# Fitting an antibody to a DUF4268 protein

The binder, an antibody Fv, covers a surface of helices, strands and loops on the DUF4268 domain-containing protein of *Peptoniphilus gorbachii*, where hydrophobic side chains lie among charged ones.

Target sequence: MRSVKVSMTLNKSSKEENKYAFDYLYRNKESIENNLGYKLFCNRLDDKKVSTIDVAIENINSRDKSNWEKIAKFHAEMSDAFYKEFVPRLREFQDK

Starting binder: VH: EVQLVQSGAEVKKPGASVKVSCKASGYKALLHTISWVRQAPGQRLEWMGYIQMFFGIIKYNEKFTGRVTITRDTSASTAYMELSSLRSEDTAVYYCARVLEQTPNTSASRFLYWGQGTLVTVSS VL: DIQMTQSPSSLSASVGDRVTITCRASQDIKNELNWYQQKPGKAPKLLLYYTSRLFSGVPSRFSGSGSGTDYTLTISSLQPEDFATYFCQQGYSFPWTFGGGTKVEIK

Co-folded model of the target and the binder:
Amino acid sequence: MRSVKVSMTLNKSSKEENKYAFDYLYRNKESIENNLGYKLFCNRLDDKKVSTIDVAIENINSRDKSNWEKIAKFHAEMSDAFYKEFVPRLREFQDK
Amino acid sequence: EVQLVQSGAEVKKPGASVKVSCKASGYKALLHTISWVRQAPGQRLEWMGYIQMFFGIIKYNEKFTGRVTITRDTSASTAYMELSSLRSEDTAVYYCARVLEQTPNTSASRFLYWGQGTLVTVSS
Amino acid sequence: DIQMTQSPSSLSASVGDRVTITCRASQDIKNELNWYQQKPGKAPKLLLYYTSRLFSGVPSRFSGSGSGTDYTLTISSLQPEDFATYFCQQGYSFPWTFGGGTKVEIK
Repeated sequence: MRSVKVSMTLNKSSKEENKYAFDYLYRNKESIENNLGYKLFCNRLDDKKVSTIDVAIENINSRDKSNWEKIAKFHAEMSDAFYKEFVPRLREFQDK
Repeated sequence: EVQLVQSGAEVKKPGASVKVSCKASGYKALLHTISWVRQAPGQRLEWMGYIQMFFGIIKYNEKFTGRVTITRDTSASTAYMELSSLRSEDTAVYYCARVLEQTPNTSASRFLYWGQGTLVTVSS
Repeated sequence: DIQMTQSPSSLSASVGDRVTITCRASQDIKNELNWYQQKPGKAPKLLLYYTSRLFSGVPSRFSGSGSGTDYTLTISSLQPEDFATYFCQQGYSFPWTFGGGTKVEIK
């Protein structure tokens, strides 16, 4: 695959808790997209314990070693952006 | 807060080139995707292309292929649009705008924030 | 390319009027339809995205509806600051294309 993906995984011990958190974030999908500037690929994964939310950029050869440092930096920057968008919302959800 | 600040107005003769800059500021500006859109007097908006600032991935509207070049300078958080072989029909306001990031085959659904615009006048 | 046709091209209205603007796409755009407001000499501003979703800071008097090829922007009670040109834009397919605009003028 010639893409770069950054994933947030909802992976608490309770499947039910993961799905409730996913559904809460999903209701806010477009608002989060507007803030990040990236389309979110939201995977509920009803047959699995976990759920994932991804950002992807295509047409980057991740097998080319000359790209690895830049890809790693992108992962770090995007993960920080994910933290800003997802963690406060998950804390509000938990407080309810 | 996202801000896009463009370079000033330009007057050019037919056959010349123009290069317009768009400086992006705000949180994680280098993660942005910047589109270029123009508007001739009294005409509809026309999408020209975009650049993903971090990786430099570019998509052009095929209407402008061969005349438009989009580049960026990551150290300055600045995107550039250069239009060559100018004609009077290229007289327009040129905007940059932050858009939702896309892949080549999926929709970029919306233009979130716009620069102030740059008037380019082409006259003999 | 997907062609976007707006109607009317212009209209005159009074403060307090309900205003309706339509946008038709040449093919199904799966609700990937956005609306922008543009005042003379100014950049466009995003009003609505994905047909009916209000962008941040946009007053609730703006609403949108539609599906398939036919979409509508409604201003429930026109205010003095709403006299502007309104554009639709499809975000479904490259190249992204805009409607020709609807100029809303004071009566």

All structures and binding outcomes here are computed, not measured. Binder residues are marked HC (heavy chain) or LC (light chain) and numbered sequentially along each chain; unmarked residues are the target's. Each step modifies the reference, the best design so far, and only improvements carry forward.

## Step 1: HC K28G, T33V, L100V, R110Y

In CDR-H1, HC Lys28 pairs with Glu77 and Asp80, while HC Thr33 lacks steady contacts. In CDR-H3, HC Leu100 touches Glu33, Gly37 and Tyr38, and HC Arg110 pairs with Glu33. Are these replacements bad news?

Prediction: Yes, binding suffers greatly. HC Val33 reaches Tyr38, but those salt bridges vanish and HC Val100 loses Glu33 and Tyr38. The combined losses probably outweigh the gain.

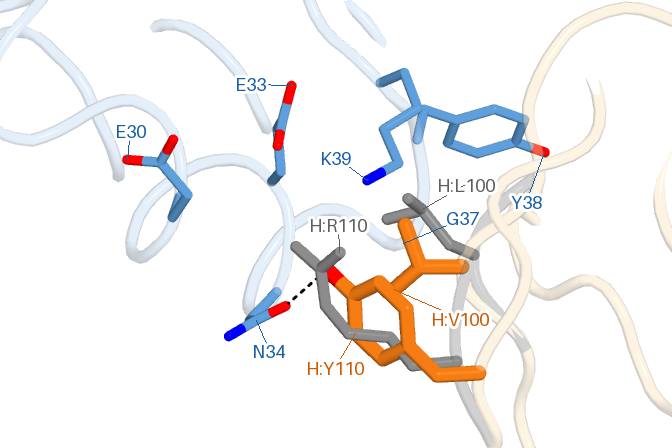
HC L100V and R110Y near Glu33, Asn34 and Tyr38, with old side chains gray, new ones orange and target residues blue. Dashes in these pictures mark polar contacts in a single prediction; the text goes by what most predictions agree on, which may be fewer bonds.

## Step 2: HC F54Y, F55T

In CDR-H2, HC Phe54 lies against Lys70, Lys73 and Phe74, and HC Phe55 nestles among Ile57, Ile60, Lys70, Ile71 and Phe74. How does affinity change?

Prediction: It probably falls sharply. HC Tyr54 loses Lys70, and HC Thr55 keeps only Ile60 and a backbone hydrogen bond to Lys70, likely leaving the hydrophobic patch underfilled.

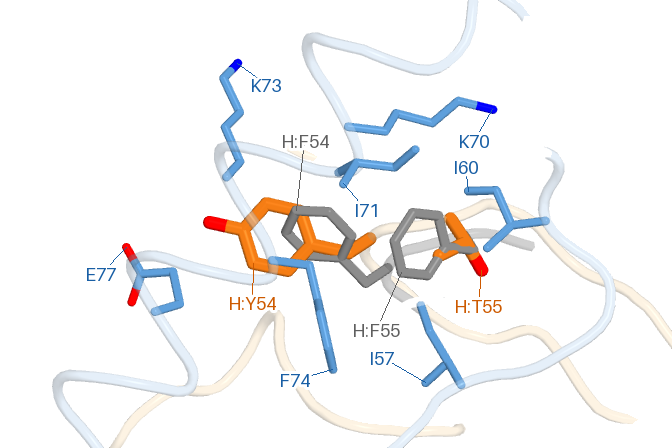
HC F54Y and F55T near Ile60, Lys70 and Phe74.

## Step 3: HC Q102A, S107H

In CDR-H3, HC Gln102 has no lasting contact and HC Ser107 grazes Lys39. What is the call: keep, cut or indifferent?

Prediction: Keep; binding improves, and this becomes the reference. Neither new residue steadily touches the target, so contacts do not explain the gain.

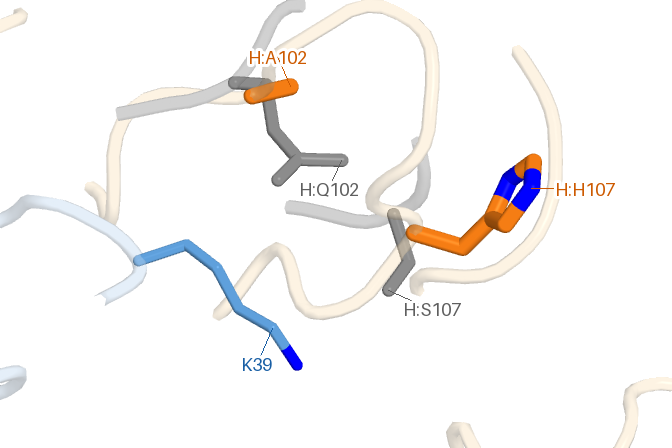
HC S107H and Q102A with Lys39.

## Step 4: HC Y27H, L31E, F54I, F55K

In CDR-H1, HC Tyr27 touches Ala81 and Lys84, and HC Leu31 meets Phe74, Glu77 and Met78. Both CDR-H2 phenylalanines also touch Phe74. Should this variant be considered a downgrade?

Prediction: Yes, a large one. The binder cannot be placed reliably, so its contacts are unknown. Putting charges against hydrophobic surface is a plausible cause.

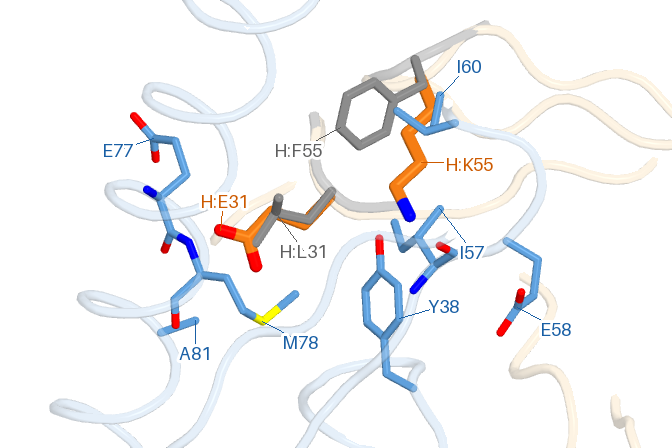
HC F55K and L31E, overlaid on the reference pose, near Ile57, Ile60 and Met78.

## Step 5: HC F54W, F55W, T103N, R110L

The CDR-H2 phenylalanines share Phe74. In CDR-H3, HC Thr103 touches Glu58, and HC Arg110 bonds with Glu33 and Asn34. Is this set harmful or helpful?

Prediction: Very harmful. The tryptophans retain the old partners, but HC Asn103 only brushes Ala56, and HC Leu110 only Asn34. Lost CDR-H3 contacts or bulkier rings could be responsible.

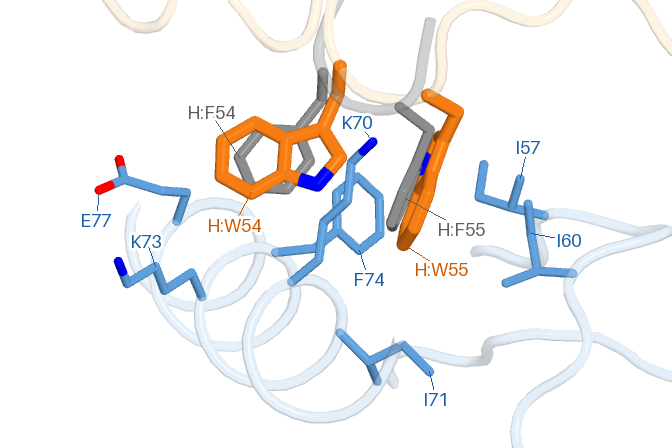
HC F55W and F54W near Ile57, Lys70 and Phe74.

## Step 6: HC Q52M, R98Q; LC Y49Q, R53H

HC Gln52 (CDR-H2) hydrogen-bonds to Tyr38, HC Arg98 (CDR-H3) to the Asn35 and Leu36 backbone, and LC Tyr49 (framework) to Asn34. LC Arg53 (CDR-L2) pairs with Glu30. Is replacing them bad news?

Prediction: No, it is roughly neutral. HC Gln98 loses the backbone bonds, but HC Met52 finds Ile57, LC Gln49 keeps Asn34 and LC His53 hydrogen-bonds to Glu30. The exchanges may balance.

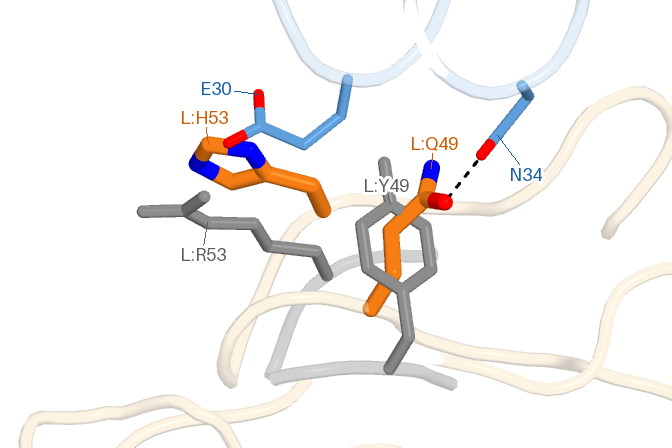
LC Y49Q and R53H near Glu30 and Asn34.

## Step 7: HC F54W, L112F

HC Phe54 rests on Lys70, Lys73 and Phe74, and HC Leu112, in CDR-H3, on Asn34. What do larger side chains do to affinity?

Prediction: They probably lower it. HC Trp54 adds Glu77 and a hydrogen bond to the Lys70 backbone, while HC Phe112 merely skims Asn34 and Gly37. Either ring may fit less well.

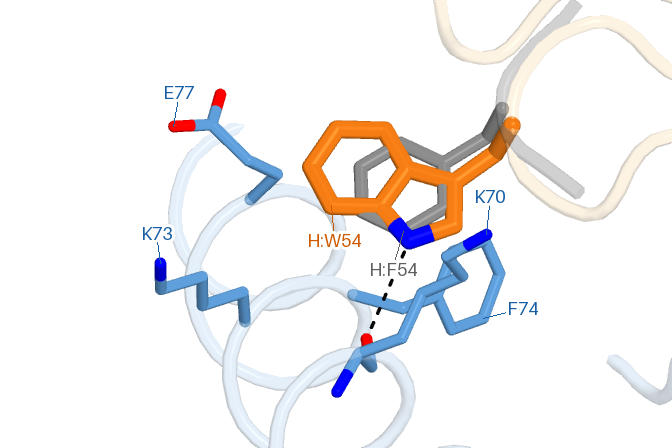
HC F54W near Lys70, Lys73, Phe74 and Glu77.

## Step 8: HC V99S, L100G

In CDR-H3, HC Val99 grazes Gly37, while HC Leu100 covers Glu33, Gly37 and Tyr38. Keep, cut or indifferent?

Prediction: Cut; binding worsens greatly. HC Ser99 has no steady partner, HC Gly100 hardly reaches Gly37, and HC Glu101 loses its backbone bond there. Reduced packing and a floppier loop are likely causes.

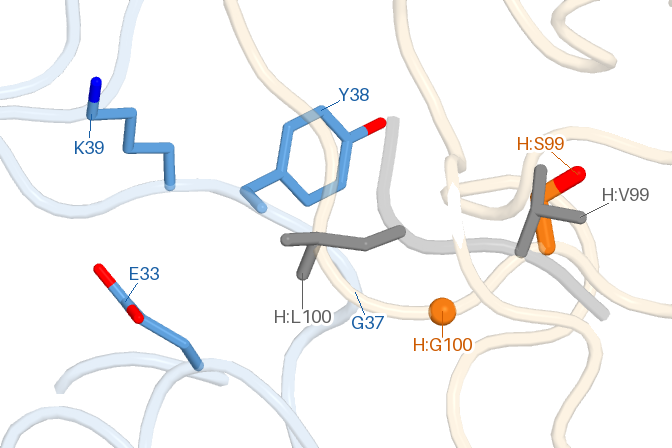
HC L100G and V99S near Glu33, Gly37 and Tyr38.

## Step 9: HC L100F, L112F

HC Leu100 sits against the target's Gly37 loop, and HC Leu112 against Asn34. Is the aromatic version a downgrade?

Prediction: Yes, a downgrade. HC Phe100 adds Lys39, but HC Phe112 makes only glancing contact and HC Arg110 loses its salt bridge. The rings may displace their neighbours.

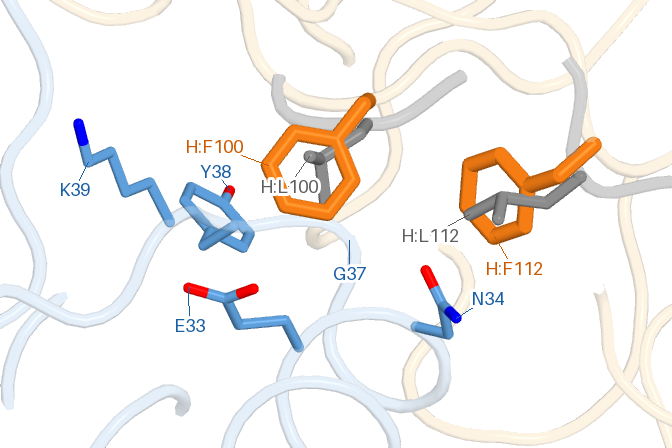
HC L100F and L112F near Glu33, Asn34 and Lys39.

## Step 10: HC R110Y, L112W

HC Arg110 pairs with Glu33 and, like HC Leu112, contacts Asn34. Do these replacements harm or help the complex?

Prediction: They harm it badly. HC Tyr110 hydrogen-bonds to Asn34 and HC Trp112 covers Asn34 and Gly37, but the salt bridge goes, as does LC Tyr49's bond to Asn34. Crowding there may contribute.

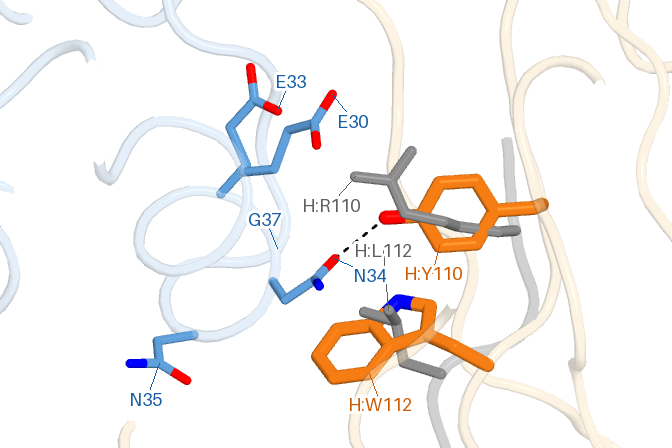
HC R110Y and L112W near Glu33, Asn34 and Gly37.

## Step 11: HC F55Y; LC F55L

HC Phe55 occupies the target's isoleucine-rich patch, while LC Phe55, in CDR-L2, touches Asn34. Is this pair bad news for binding?

Prediction: Yes, binding suffers severely, and no trustworthy arrangement of the complex emerges. Burying a hydroxyl could be costly, though the LC replacement may also matter.

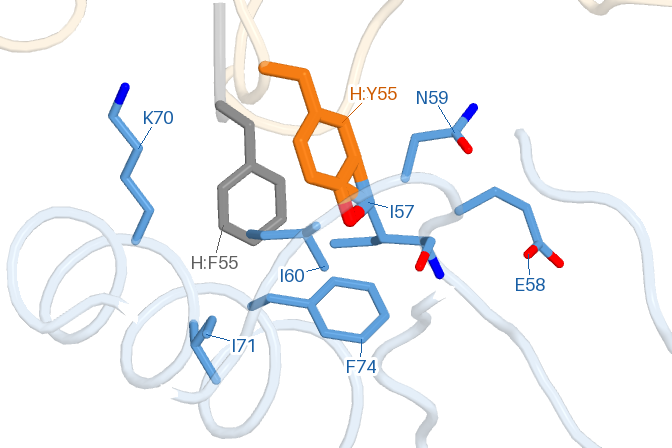
HC F55Y with Ile57, Ile60, Ile71 and Phe74.

## Step 12: HC K28D, L100E, E101R, P104A

HC Lys28 pairs with Glu77 and Asp80. In CDR-H3, HC Leu100 touches Glu33, HC Glu101 touches Tyr38 and HC Pro104 touches Glu58. How does affinity respond?

Prediction: It probably drops steeply. HC Arg101 gains Ile57 and Glu58, but HC Asp28 loses the salt bridges, HC Ala104 scarcely reaches Glu58 and HC Glu100 sits near Glu33. Charge repulsion likely contributes.

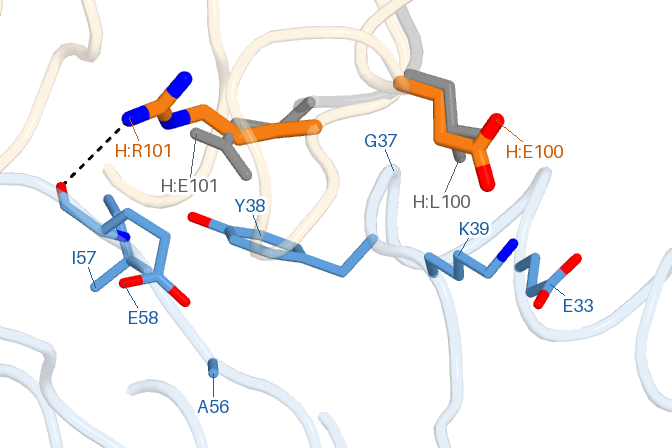
HC E101R and L100E near Glu33, Tyr38 and Glu58.

## Step 13: HC L31S, R98K

HC Leu31 lies against Phe74, Glu77 and Met78, and HC Arg98 bonds to the Asn35 and Leu36 backbone. Keep, cut or indifferent?

Prediction: Cut; binding is much weaker. HC Ser31 contacts only Tyr38, and HC Lys98 only Asn35. Since step 6 tolerates losing the arginine, lost leucine packing seems the likelier cause.

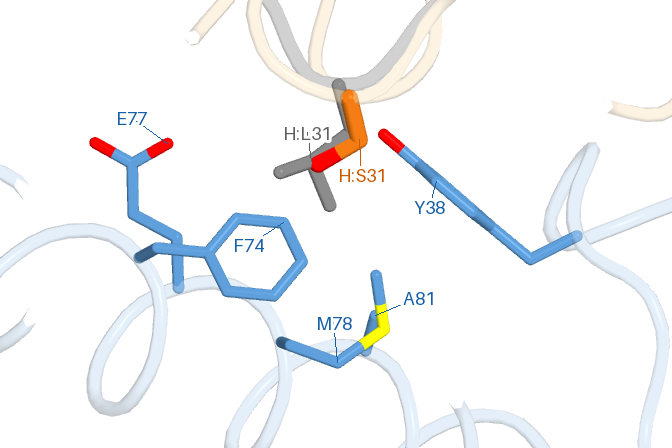
HC L31S near Tyr38, Phe74 and Met78.

## Step 14: HC K28N, L112S

HC Lys28 pairs with Glu77 and Asp80 but lies near the positive Lys84. HC Leu112 touches Asn34. Should this count as a downgrade?

Prediction: No, essentially a lateral move. HC Asn28 takes over HC Arg98's bonds to the Asn35 and Leu36 backbone, and HC Ser112 loses contact. Neither old side chain appears essential.

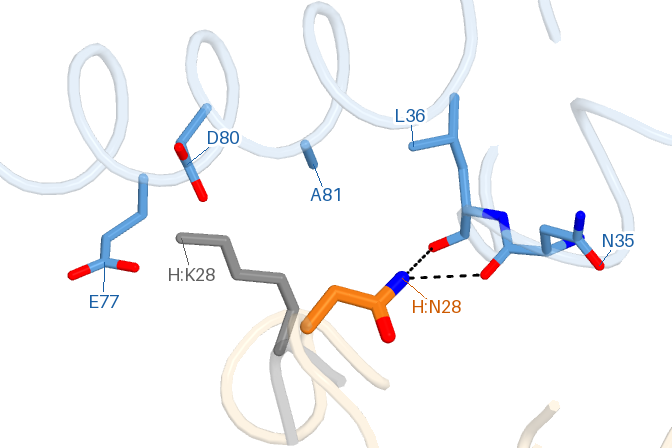
HC K28N near Asn35, Leu36, Glu77 and Asp80.

## Step 15: HC V99I, E101Y, P104K, R110Y

HC Val99 grazes Gly37, while HC Glu101 bonds to its backbone and touches Tyr38. HC Pro104 meets Glu58, and HC Arg110 holds Glu33 and Asn34. Harmful or helpful?

Prediction: Helpful; all four enter the reference. HC Tyr101 adds Ile57 packing and bonds to the Lys39 and Glu58 backbone. HC Lys104 bonds to Glu58 through its own backbone, HC Tyr110 keeps Asn34, and HC Ile99 still grazes Gly37. Better anchoring of CDR-H3 may explain the gain, though no replacement is isolated.

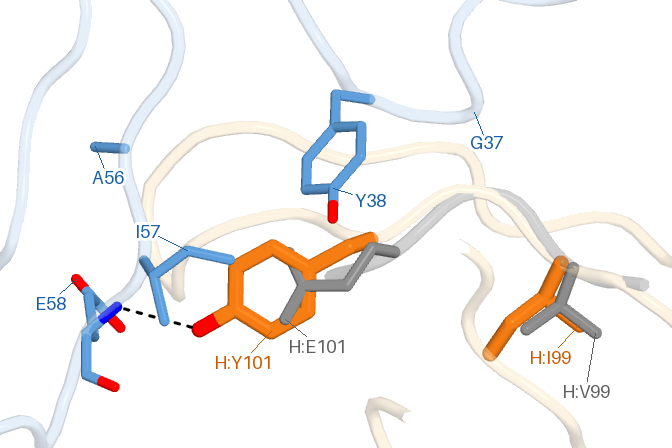
HC E101Y and V99I near Gly37, Tyr38, Ile57 and Glu58.

## Step 16: HC T33V, T103A

HC Thr33 has no steady partner, and HC Thr103 touches Phe41 and Glu58. Is losing both hydroxyls bad news?

Prediction: No, good news: binding rises, and both join the reference. HC Val33 meets Tyr38, and HC Ala103 lies against Ala56 and Glu58. Small nonpolar groups may fit more snugly.

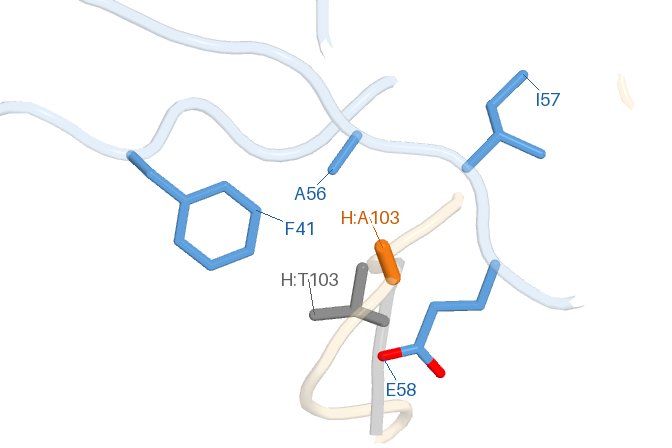
HC T103A near Phe41, Ala56 and Glu58.

## Step 17: HC L31I, L100E, Y101I, Y110K

HC Leu31 touches Phe74, Glu77 and Met78. HC Leu100 and HC Tyr101 line the Gly37 loop, and HC Tyr110 holds Asn34. How does affinity change?

Prediction: It probably falls a long way. HC Ile31 loses Glu77, HC Ile101 loses Ile57 and Glu58, HC Lys110 keeps just the hydrogen bond, and HC Glu100 approaches Glu33. Thinner packing and repulsion plausibly combine.

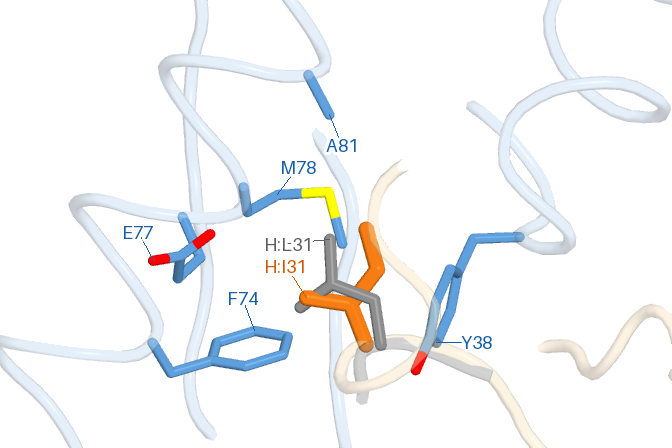
HC L31I near Phe74, Glu77 and Met78.

## Step 18: HC L100Y, A103I

HC Leu100 spans Glu33, Gly37, Tyr38 and Lys39, and HC Ala103 touches Ala56 and Glu58. Keep, cut or indifferent?

Prediction: Cut; binding worsens greatly. Both positions keep their partners and HC Ile103 adds Phe41, but HC Tyr101 loses its Glu58 bond. Extra bulk may shift the loop.

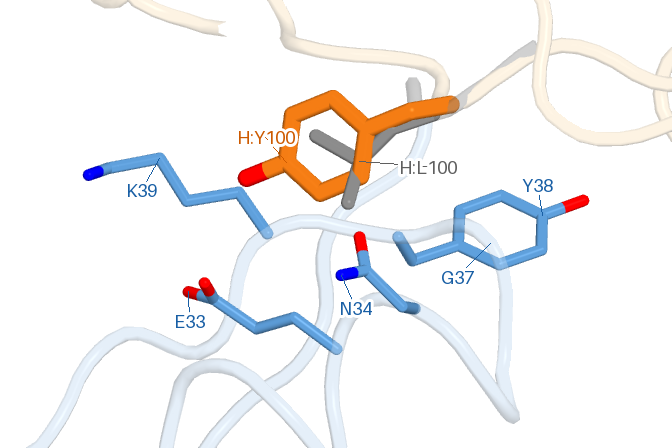
HC L100Y near Glu33, Gly37, Tyr38 and Lys39.

## The resulting design

The best design comes from step 16 and is predicted to bind far better than the start. It carries HC T33V, V99I, E101Y, Q102A, T103A, P104K, S107H and R110Y.

Final binder: VH: EVQLVQSGAEVKKPGASVKVSCKASGYKALLHVISWVRQAPGQRLEWMGYIQMFFGIIKYNEKFTGRVTITRDTSASTAYMELSSLRSEDTAVYYCARILYAAKNTHASYFLYWGQGTLVTVSS VL: DIQMTQSPSSLSASVGDRVTITCRASQDIKNELNWYQQKPGKAPKLLLYYTSRLFSGVPSRFSGSGSGTDYTLTISSLQPEDFATYFCQQGYSFPWTFGGGTKVEIK

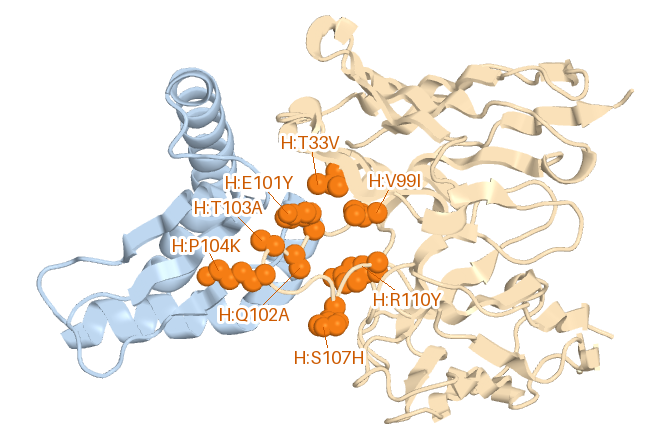
The final complex, target pale blue and binder pale orange, with side chains that differ from the start as orange spheres.

## What this target wants

Because replacements come in groups, single-position preferences are inferences. The predictions favor a hydrophobic core of HC Leu31, HC Phe54 and HC Phe55 around Phe74 and the nearby isoleucines. Along the Gly37 loop and neighbouring strand, they favor leucine at HC 100, tyrosine with its backbone pairing at HC 101, and small nonpolar residues at HC 33 and 103.

The polar contacts look more flexible: some combinations tolerate other hydrogen-bonding side chains at HC 28, 98 and 110 and at LC 49 and 53. The predictions favor avoiding polar or charged replacements in the core, larger rings at HC 54 and 55, aromatics at HC 112, and anything smaller, bulkier or acidic in place of HC Leu100.